# Tuning a nanobody against an olive S-protein homolog

The target is an S-protein homolog from Olea europaea subsp. europaea.

Target sequence: MGYKPIVYSKKFNINFVNDLSNPITVRCLRGDWTARTGVPPHGGVAQFSFDCKDRDKPPILAQMYTVDSYYDLSVDIDIQKGCKDCAERGCFWSVRQDGLYQLINGKWVKVGYWDPDR

Starting nanobody, numbered sequentially rather than by an antibody scheme: QVQLVESGGGLVQPGGSLRLSCAASGFTLSGYTMGWFRQDPGKEREFVAALFWRSGRTAYADSVKGRFTISRDNAKNTLYLQMNNPKPEDTAVYYCARRKGFGGIKEESDYAYWGQGTQVTVSS

Predicted complex (target, then binder):
Amino acid sequence: MGYKPIVYSKKFNINFVNDLSNPITVRCLRGDWTARTGVPPHGGVAQFSFDCKDRDKPPILAQMYTVDSYYDLSVDIDIQKGCKDCAERGCFWSVRQDGLYQLINGKWVKVGYWDPDR
Amino acid sequence: QVQLVESGGGLVQPGGSLRLSCAASGFTLSGYTMGWFRQDPGKEREFVAALFWRSGRTAYADSVKGRFTISRDNAKNTLYLQMNNPKPEDTAVYYCARRKGFGGIKEESDYAYWGQGTQVTVSS
Repeated sequence: MGYKPIVYSKKFNINFVNDLSNPITVRCLRGDWTARTGVPPHGGVAQFSFDCKDRDKPPILAQMYTVDSYYDLSVDIDIQKGCKDCAERGCFWSVRQDGLYQLINGKWVKVGYWDPDR
Repeated sequence: QVQLVESGGGLVQPGGSLRLSCAASGFTLSGYTMGWFRQDPGKEREFVAALFWRSGRTAYADSVKGRFTISRDNAKNTLYLQMNNPKPEDTAVYYCARRKGFGGIKEESDYAYWGQGTQVTVSS
């Protein structure tokens, strides 16, 4: 019987697709750590990678916004859940005119609104 | 470790004023949309106010509009609720909370991290 423990650093990727006609900014926060990038329109993609050794750290808050709006789209990404769900193929969100969609089981599911006050 | 600690509650007379504070630690408060809720015993937490992280825009429950003001002091990493002209119906435990990265702003389920609460009692 073969024993083959795979004890290595595992990472997962999160991907934000800009399906708008204007550029967006994606900003990820975790405690006082922050990272941000601009994302070109018409299918541009921002990718962030996280280490599964950090599963005891607070969730990542990803925020998505345009320079011309006071509203944002956002998602919390639990690192333990990201390591479970996003490790092999990554997880994908699509930023659209009417809100935020997540790719779940091959289907885009709306998960956020630009104006959460409604 | 994310922590929210409310203070400033107590007994206040109708028509007076009281300012609640919510000290945040383990995160930069200005990066998150924040809210105030209140709760009577045996009831669900009720939305009071929210402050949006990027715009500084505010939203209020109809019952408190024009009387309560949500604000923040980024240098102190502290959220405030200024309660002017309180009424006996404002008597409750008040909680501050940090919004999740999805959903709306007015439901208890829209928020993840909560403080312990501070009691406000408005005498009649």

All structures and binding effects here come from computation, not measurement.

## CDR3 at the target's Ser74–Asp76 strand

Problem: With the starting nanobody as the template, what does mutating its Gly101 to Ile do?

Solution: The design ranks lower. The glycine backbone hydrogen-bonds to target Ser74, Val75 and Asp76. A branched side chain may hinder that close approach, though the mutant cannot be placed reliably enough to tell.

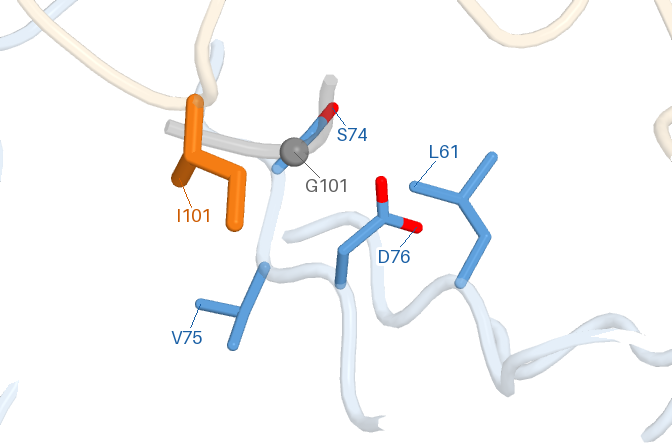
Gly101 to Ile, with the old residue in gray, the new side chain in orange, and target Leu61, Ser74, Val75 and Asp76 in blue. Throughout, dashed lines are the polar contacts of just the one model drawn; the description keeps to bonds found in a majority of the models.

Problem: How does a flat ring fare there, with binder Gly101 to Tyr?

Solution: The calculation disfavors it, and finds no dependable binding arrangement. Since different shapes both lose to glycine, the backbone bonds to the strand may leave little room for a side chain.

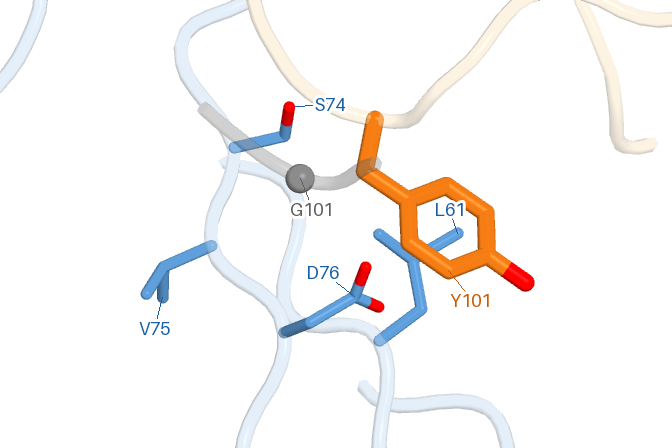
Gly101 to Tyr beside target Ser74, Val75 and Asp76.

## Contacts across the binding loops

Problem: What happens in CDR2 on changing Arg54 to Val?

Solution: The mutation is computed to be unfavorable. Arginine lies against target Tyr65 and hydrogen-bonds to the backbone of Thr66 and Ser69. Valine's contacts are uncertain, but its side chain has neither that reach nor any donors.

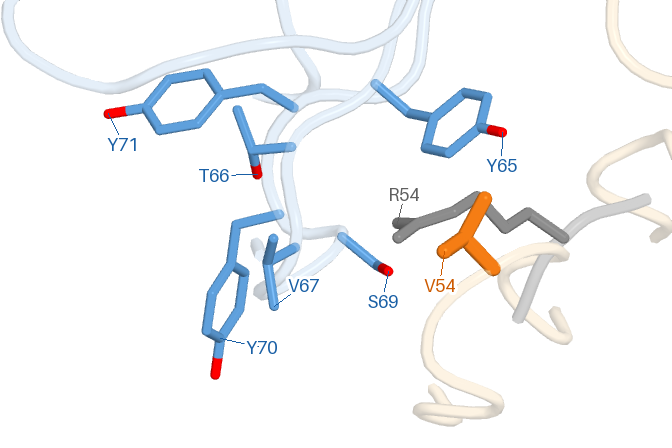
Arg54 to Val near target Tyr65, Thr66 and Ser69.

Problem: Can CDR1 trade a ring for a charge, with Tyr32 to Arg?

Solution: This design ranks below the template. Tyrosine rests on target Leu29 and Leu61, whereas the mutant has no trustworthy placement. A charged group is probably a poor partner for those leucines.

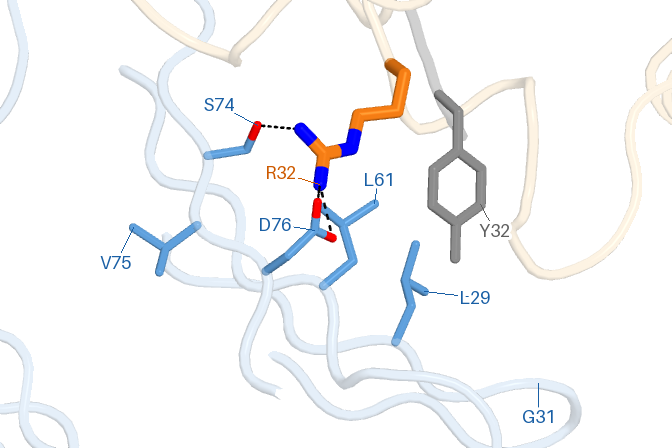
Tyr32 to Arg with target Leu29 and Leu61.

Problem: What does a methyl group do next door, with binder Gly31 to Ala?

Solution: It is disfavored by the calculation. The glycine backbone hydrogen-bonds to target Gln63. Alanine might crowd this spot or alter the loop's shape, but its model is too uncertain to say.

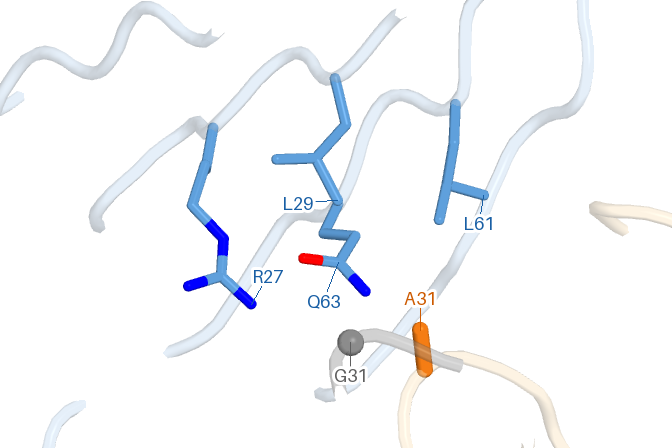
Gly31 to Ala near target Arg27 and Gln63.

Problem: How does CDR2 respond to Phe52 to Asn?

Solution: The design ranks lower. Phenylalanine sits against target Pro116, a common pairing of rings. The mutant's position is unresolved, but small, polar asparagine likely offers the proline less nonpolar surface.

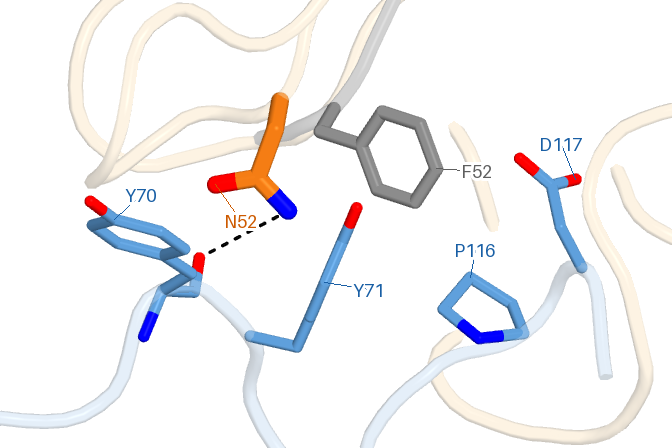
Phe52 to Asn near target Tyr71 and Pro116.

Problem: What about adding a ring to CDR3, with Ile105 to Phe?

Solution: That is computed to be unfavorable. Isoleucine contacts target Pro116 and Asp117, and no reliable complex emerges with phenylalanine. Both are hydrophobic, so size or shape may be the difficulty.

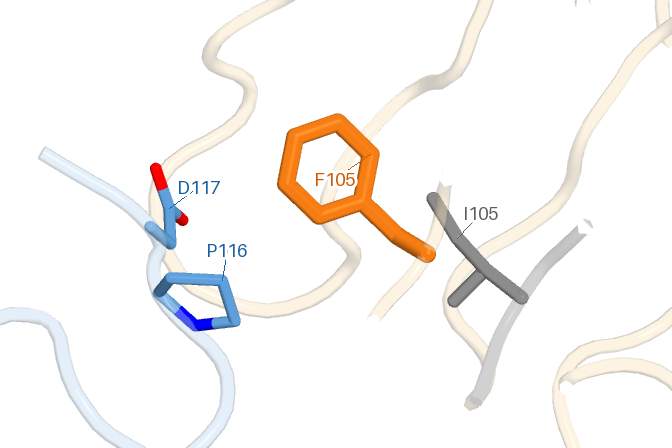
Ile105 to Phe beside target Pro116 and Asp117.

Problem: Does the neighboring binder mutation Gly104 to Arg help?

Solution: The calculation disfavors it. Glycine only grazes target Pro116, and the mutant's placement is doubtful, so contacts do not explain this result.

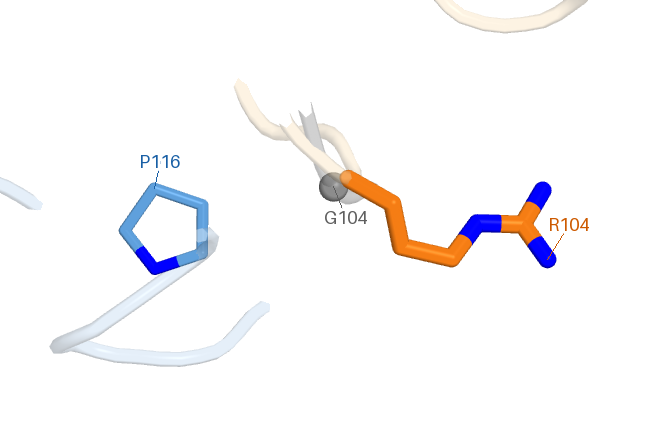
Gly104 to Arg, laid onto the template's pose, near target Pro116.

Problem: What follows from changing Trp53 to Asn in CDR2?

Solution: The design falls below the template. Tryptophan spreads over target Arg27, Gln63, Tyr65 and Asp72, and hydrogen-bonds to that aspartate. Asparagine can also donate a hydrogen bond but presumably cannot cover this surface, and its contacts remain unsettled.

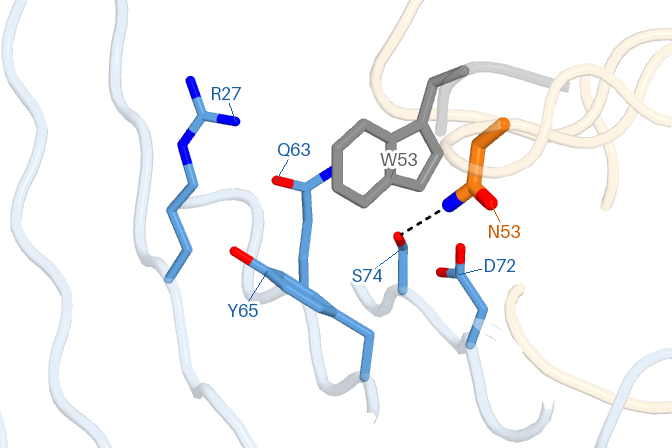
Trp53 to Asn among target Arg27, Gln63, Tyr65 and Asp72.

## CDR3 on either side of Gly101

Problem: How does binder Lys100 to Ile compare with the template?

Solution: It ranks lower. Lysine merely brushes target Ser74 and Asp76, and the isoleucine design cannot be positioned with confidence. The contacts offer no clear cause.

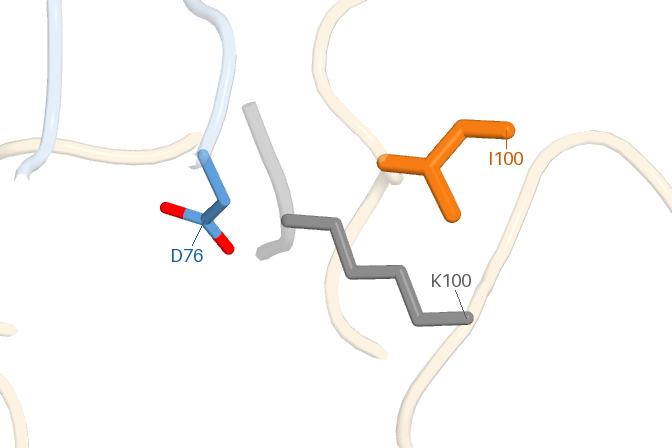
Lys100 to Ile near target Asp76.

Problem: What does a smaller, polar residue do, with binder Phe102 to Thr?

Solution: The mutation is favored by the calculation, and this design becomes the template. Phenylalanine makes only glancing contact with target Ser74, Asp76 and Val111. Threonine hydrogen-bonds to Ser74 through both backbone and side chain, which plausibly suits an exposed strand better.

Elsewhere, binder Arg57 shifts from target Tyr71 to Pro116, binder Arg99 gains a salt bridge to target Asp115, and binder Ile105 leaves target Pro116 and Asp117.

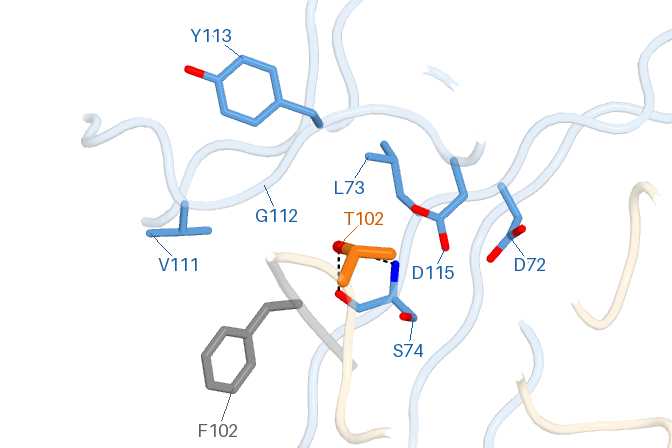
Phe102 to Thr near target Ser74 and Val111.

Problem: With Thr102 in place, what is the effect of binder Lys100 to Gly?

Solution: It is computed to be unfavorable. A faint contact with target Asp76 becomes a hydrogen bond between backbones, and binder Phe52 and Arg57 meet target Tyr71. However, binder Trp53 and Arg57 lose their packing against target Asp72 and Pro116, respectively, and the Arg99 salt bridge breaks. Those losses, or a floppier loop, may outweigh the gains.

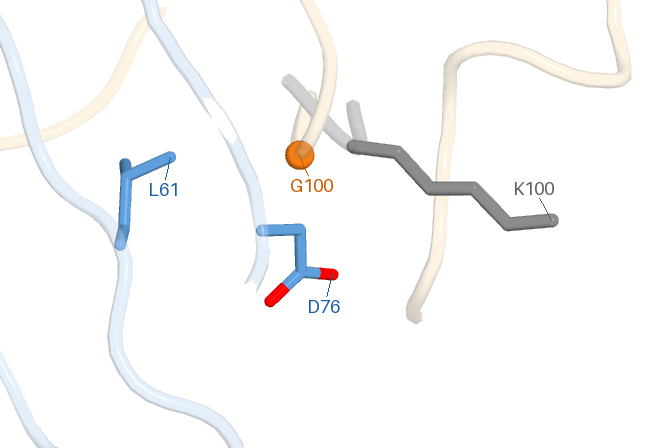
Lys100 to Gly with target Leu61 and Asp76.

## CDR2 at the target's Tyr70

Problem: What does removing a hydroxyl do, with binder Ser55 to Ala?

Solution: The design ranks far higher, so Ala55 joins Thr102 in the template. Both serine and alanine lie against target Tyr70, and a methyl group may suit that ring better.

Binder Gly31 also gains a backbone hydrogen bond to target Arg27, and binder Arg57 and Ile105 regain target Tyr71 and Asp117, respectively, while the Arg99 salt bridge goes. The size of the effect may reflect this wider settling.

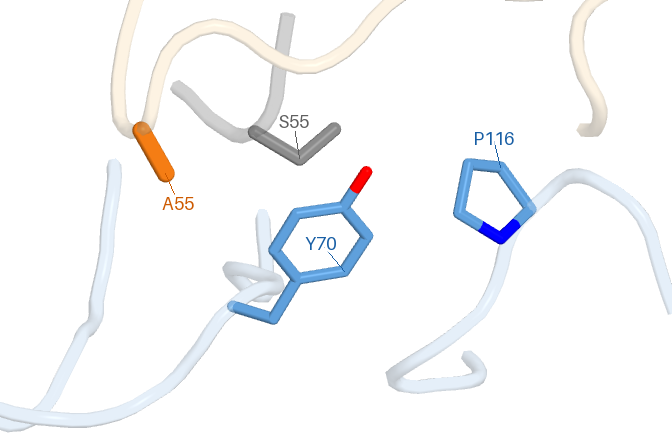
Ser55 to Ala beside target Tyr70 and Pro116.

## CDR3 between the target's Asp76 and Tyr113

Problem: What does adding a hydroxyl do, with binder Gly103 to Ser?

Solution: It is computed to be favorable, and Ser103 is carried into the template. Glycine scarcely reaches target Pro116 and Arg118. Serine nestles against target Gly112 and Tyr113 and hydrogen-bonds to the latter's backbone, probably anchoring the loop.

Among other shifts, binder Gly101 gives up its bonds to target Ser74 and Val75, while binder Thr102 and Arg54 add bonds to target Ser74 and Ser69, respectively.

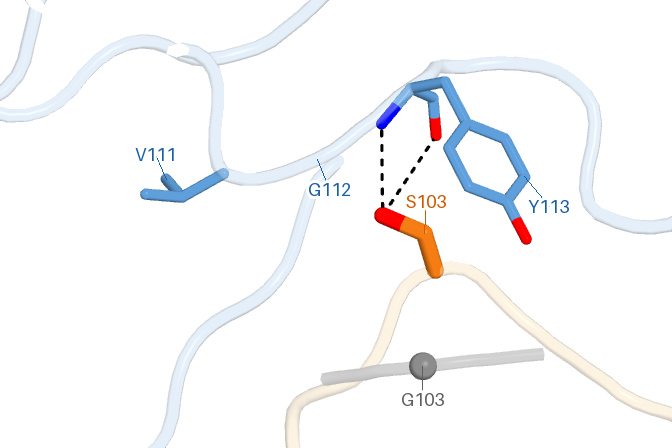
Gly103 to Ser with target Val111, Gly112 and Tyr113.

Problem: How does a hydrophobic residue fare here, with binder Ser103 to Leu?

Solution: The calculation strongly disfavors it. Leucine's side chain cannot reproduce serine's hydrogen bond to target Tyr113, which may contribute, though no reliable arrangement is found for the mutant.

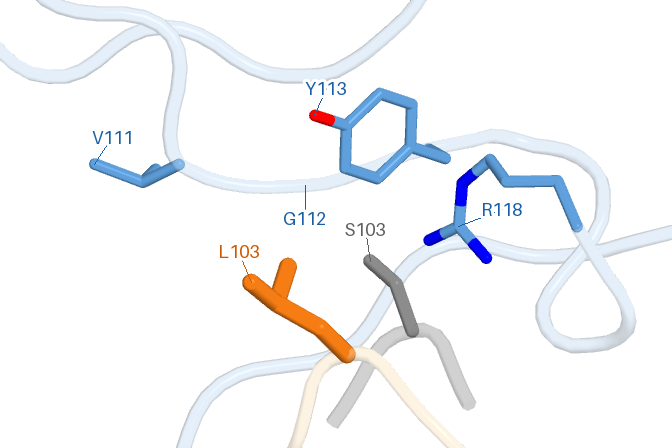
Ser103 to Leu near target Gly112 and Tyr113.

Problem: What about a polar neighbor, with binder Gly104 to Asn?

Solution: This design ranks far lower. Glycine skims target Tyr113 and Pro116, and asparagine skims only the proline. The losses are more distant: binder Phe27 and Tyr32 lose contact with target Gly31, and binder Arg54 loses a hydrogen bond to target Ser69. With arginine also disfavored here, glycine may permit a loop shape that seats the whole binder.

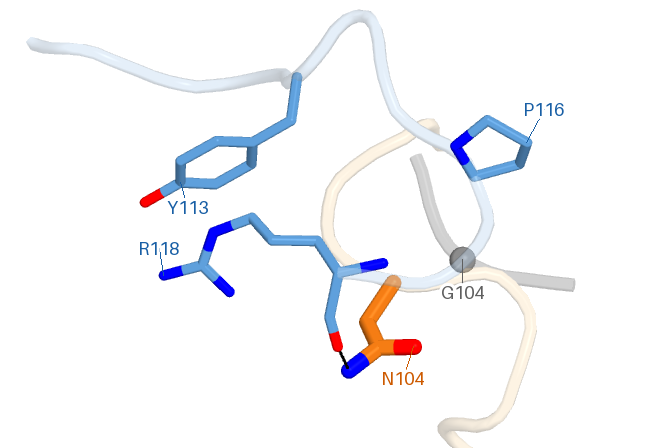
Gly104 to Asn near target Tyr113, Pro116 and Arg118.

Problem: Now that its neighbors have changed, how does binder Gly101 to His fare?

Solution: It is computed to be highly unfavorable. Glycine still hydrogen-bonds through its backbone to target Asp76, while histidine leaves the complex poorly defined. As with isoleucine and tyrosine, bulk seems the likely obstacle.

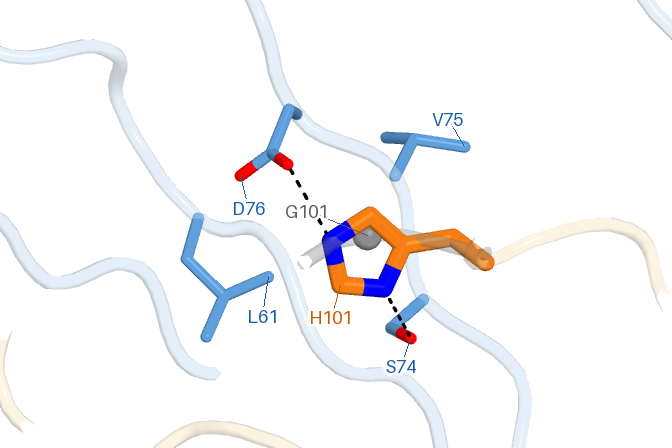
Gly101 to His beside target Ser74, Val75 and Asp76.

Problem: What does an aromatic ring offer, with binder Ser103 to Phe?

Solution: The design ranks lower than the template. Phenylalanine keeps contact with target Gly112 and Tyr113 and extends to Leu73, Leu100 and Val111, but forfeits the hydrogen bond to the Tyr113 backbone. Together with the leucine result, this suggests that hydrophobic bulk does not replace a well-placed hydroxyl here.

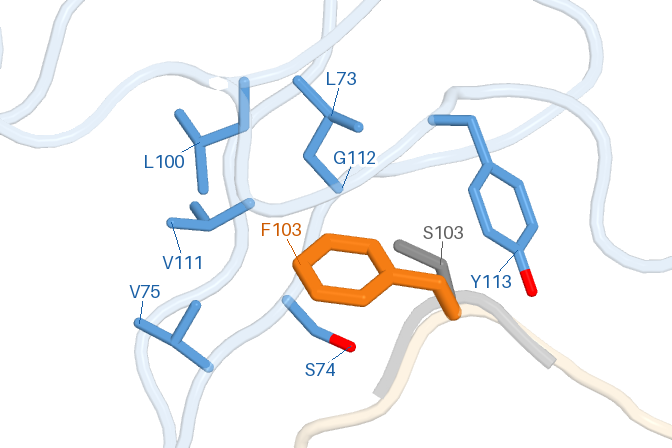
Ser103 to Phe among target Leu73, Leu100, Val111, Gly112 and Tyr113.

## The whole interface

The best design combines Ser55 to Ala, Phe102 to Thr and Gly103 to Ser. It ranks far higher than the starting nanobody, and its interface is predicted with confidence.

Final sequence: QVQLVESGGGLVQPGGSLRLSCAASGFTLSGYTMGWFRQDPGKEREFVAALFWRAGRTAYADSVKGRFTISRDNAKNTLYLQMNNPKPEDTAVYYCARRKGTSGIKEESDYAYWGQGTQVTVSS

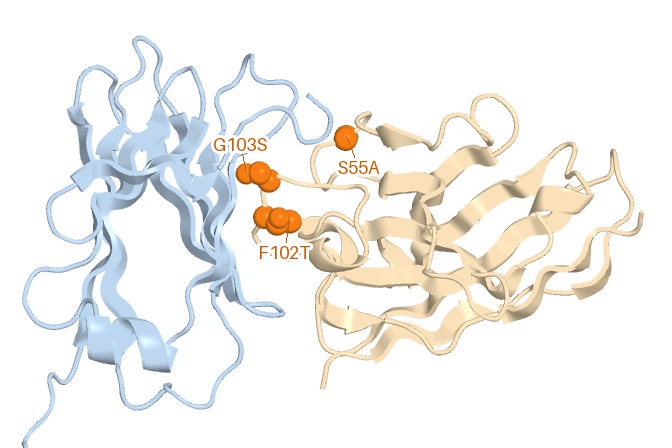
The final complex, with the target in pale blue, the binder in pale orange and the mutated side chains as orange spheres.

In CDR1 and CDR2, the predictions favor aromatic side chains: Tyr32 on target Leu29 and Leu61, Phe52 on target Tyr71 and Pro116, and Trp53 across the patch around target Tyr65. They also favor the long, hydrogen-bonding Arg54, and alanine over serine at binder position 55.

In CDR3, they favor small residues that form hydrogen bonds: Gly101 to target Asp76, Thr102 to target Ser74, and Ser103 to the target's Tyr113 backbone. Binder Ile105 covers target Pro116, and binder Lys106, never mutated, forms a salt bridge with target Asp117.

For predicted binding, avoid enlarging binder Gly31, Gly101, Gly104 or Ile105, replacing Lys100 with isoleucine or glycine, or putting hydrophobic bulk at position 103. The calculation favors keeping the aromatic rings that already lie firmly on the target, alongside a CDR3 tip of glycines and small polar residues.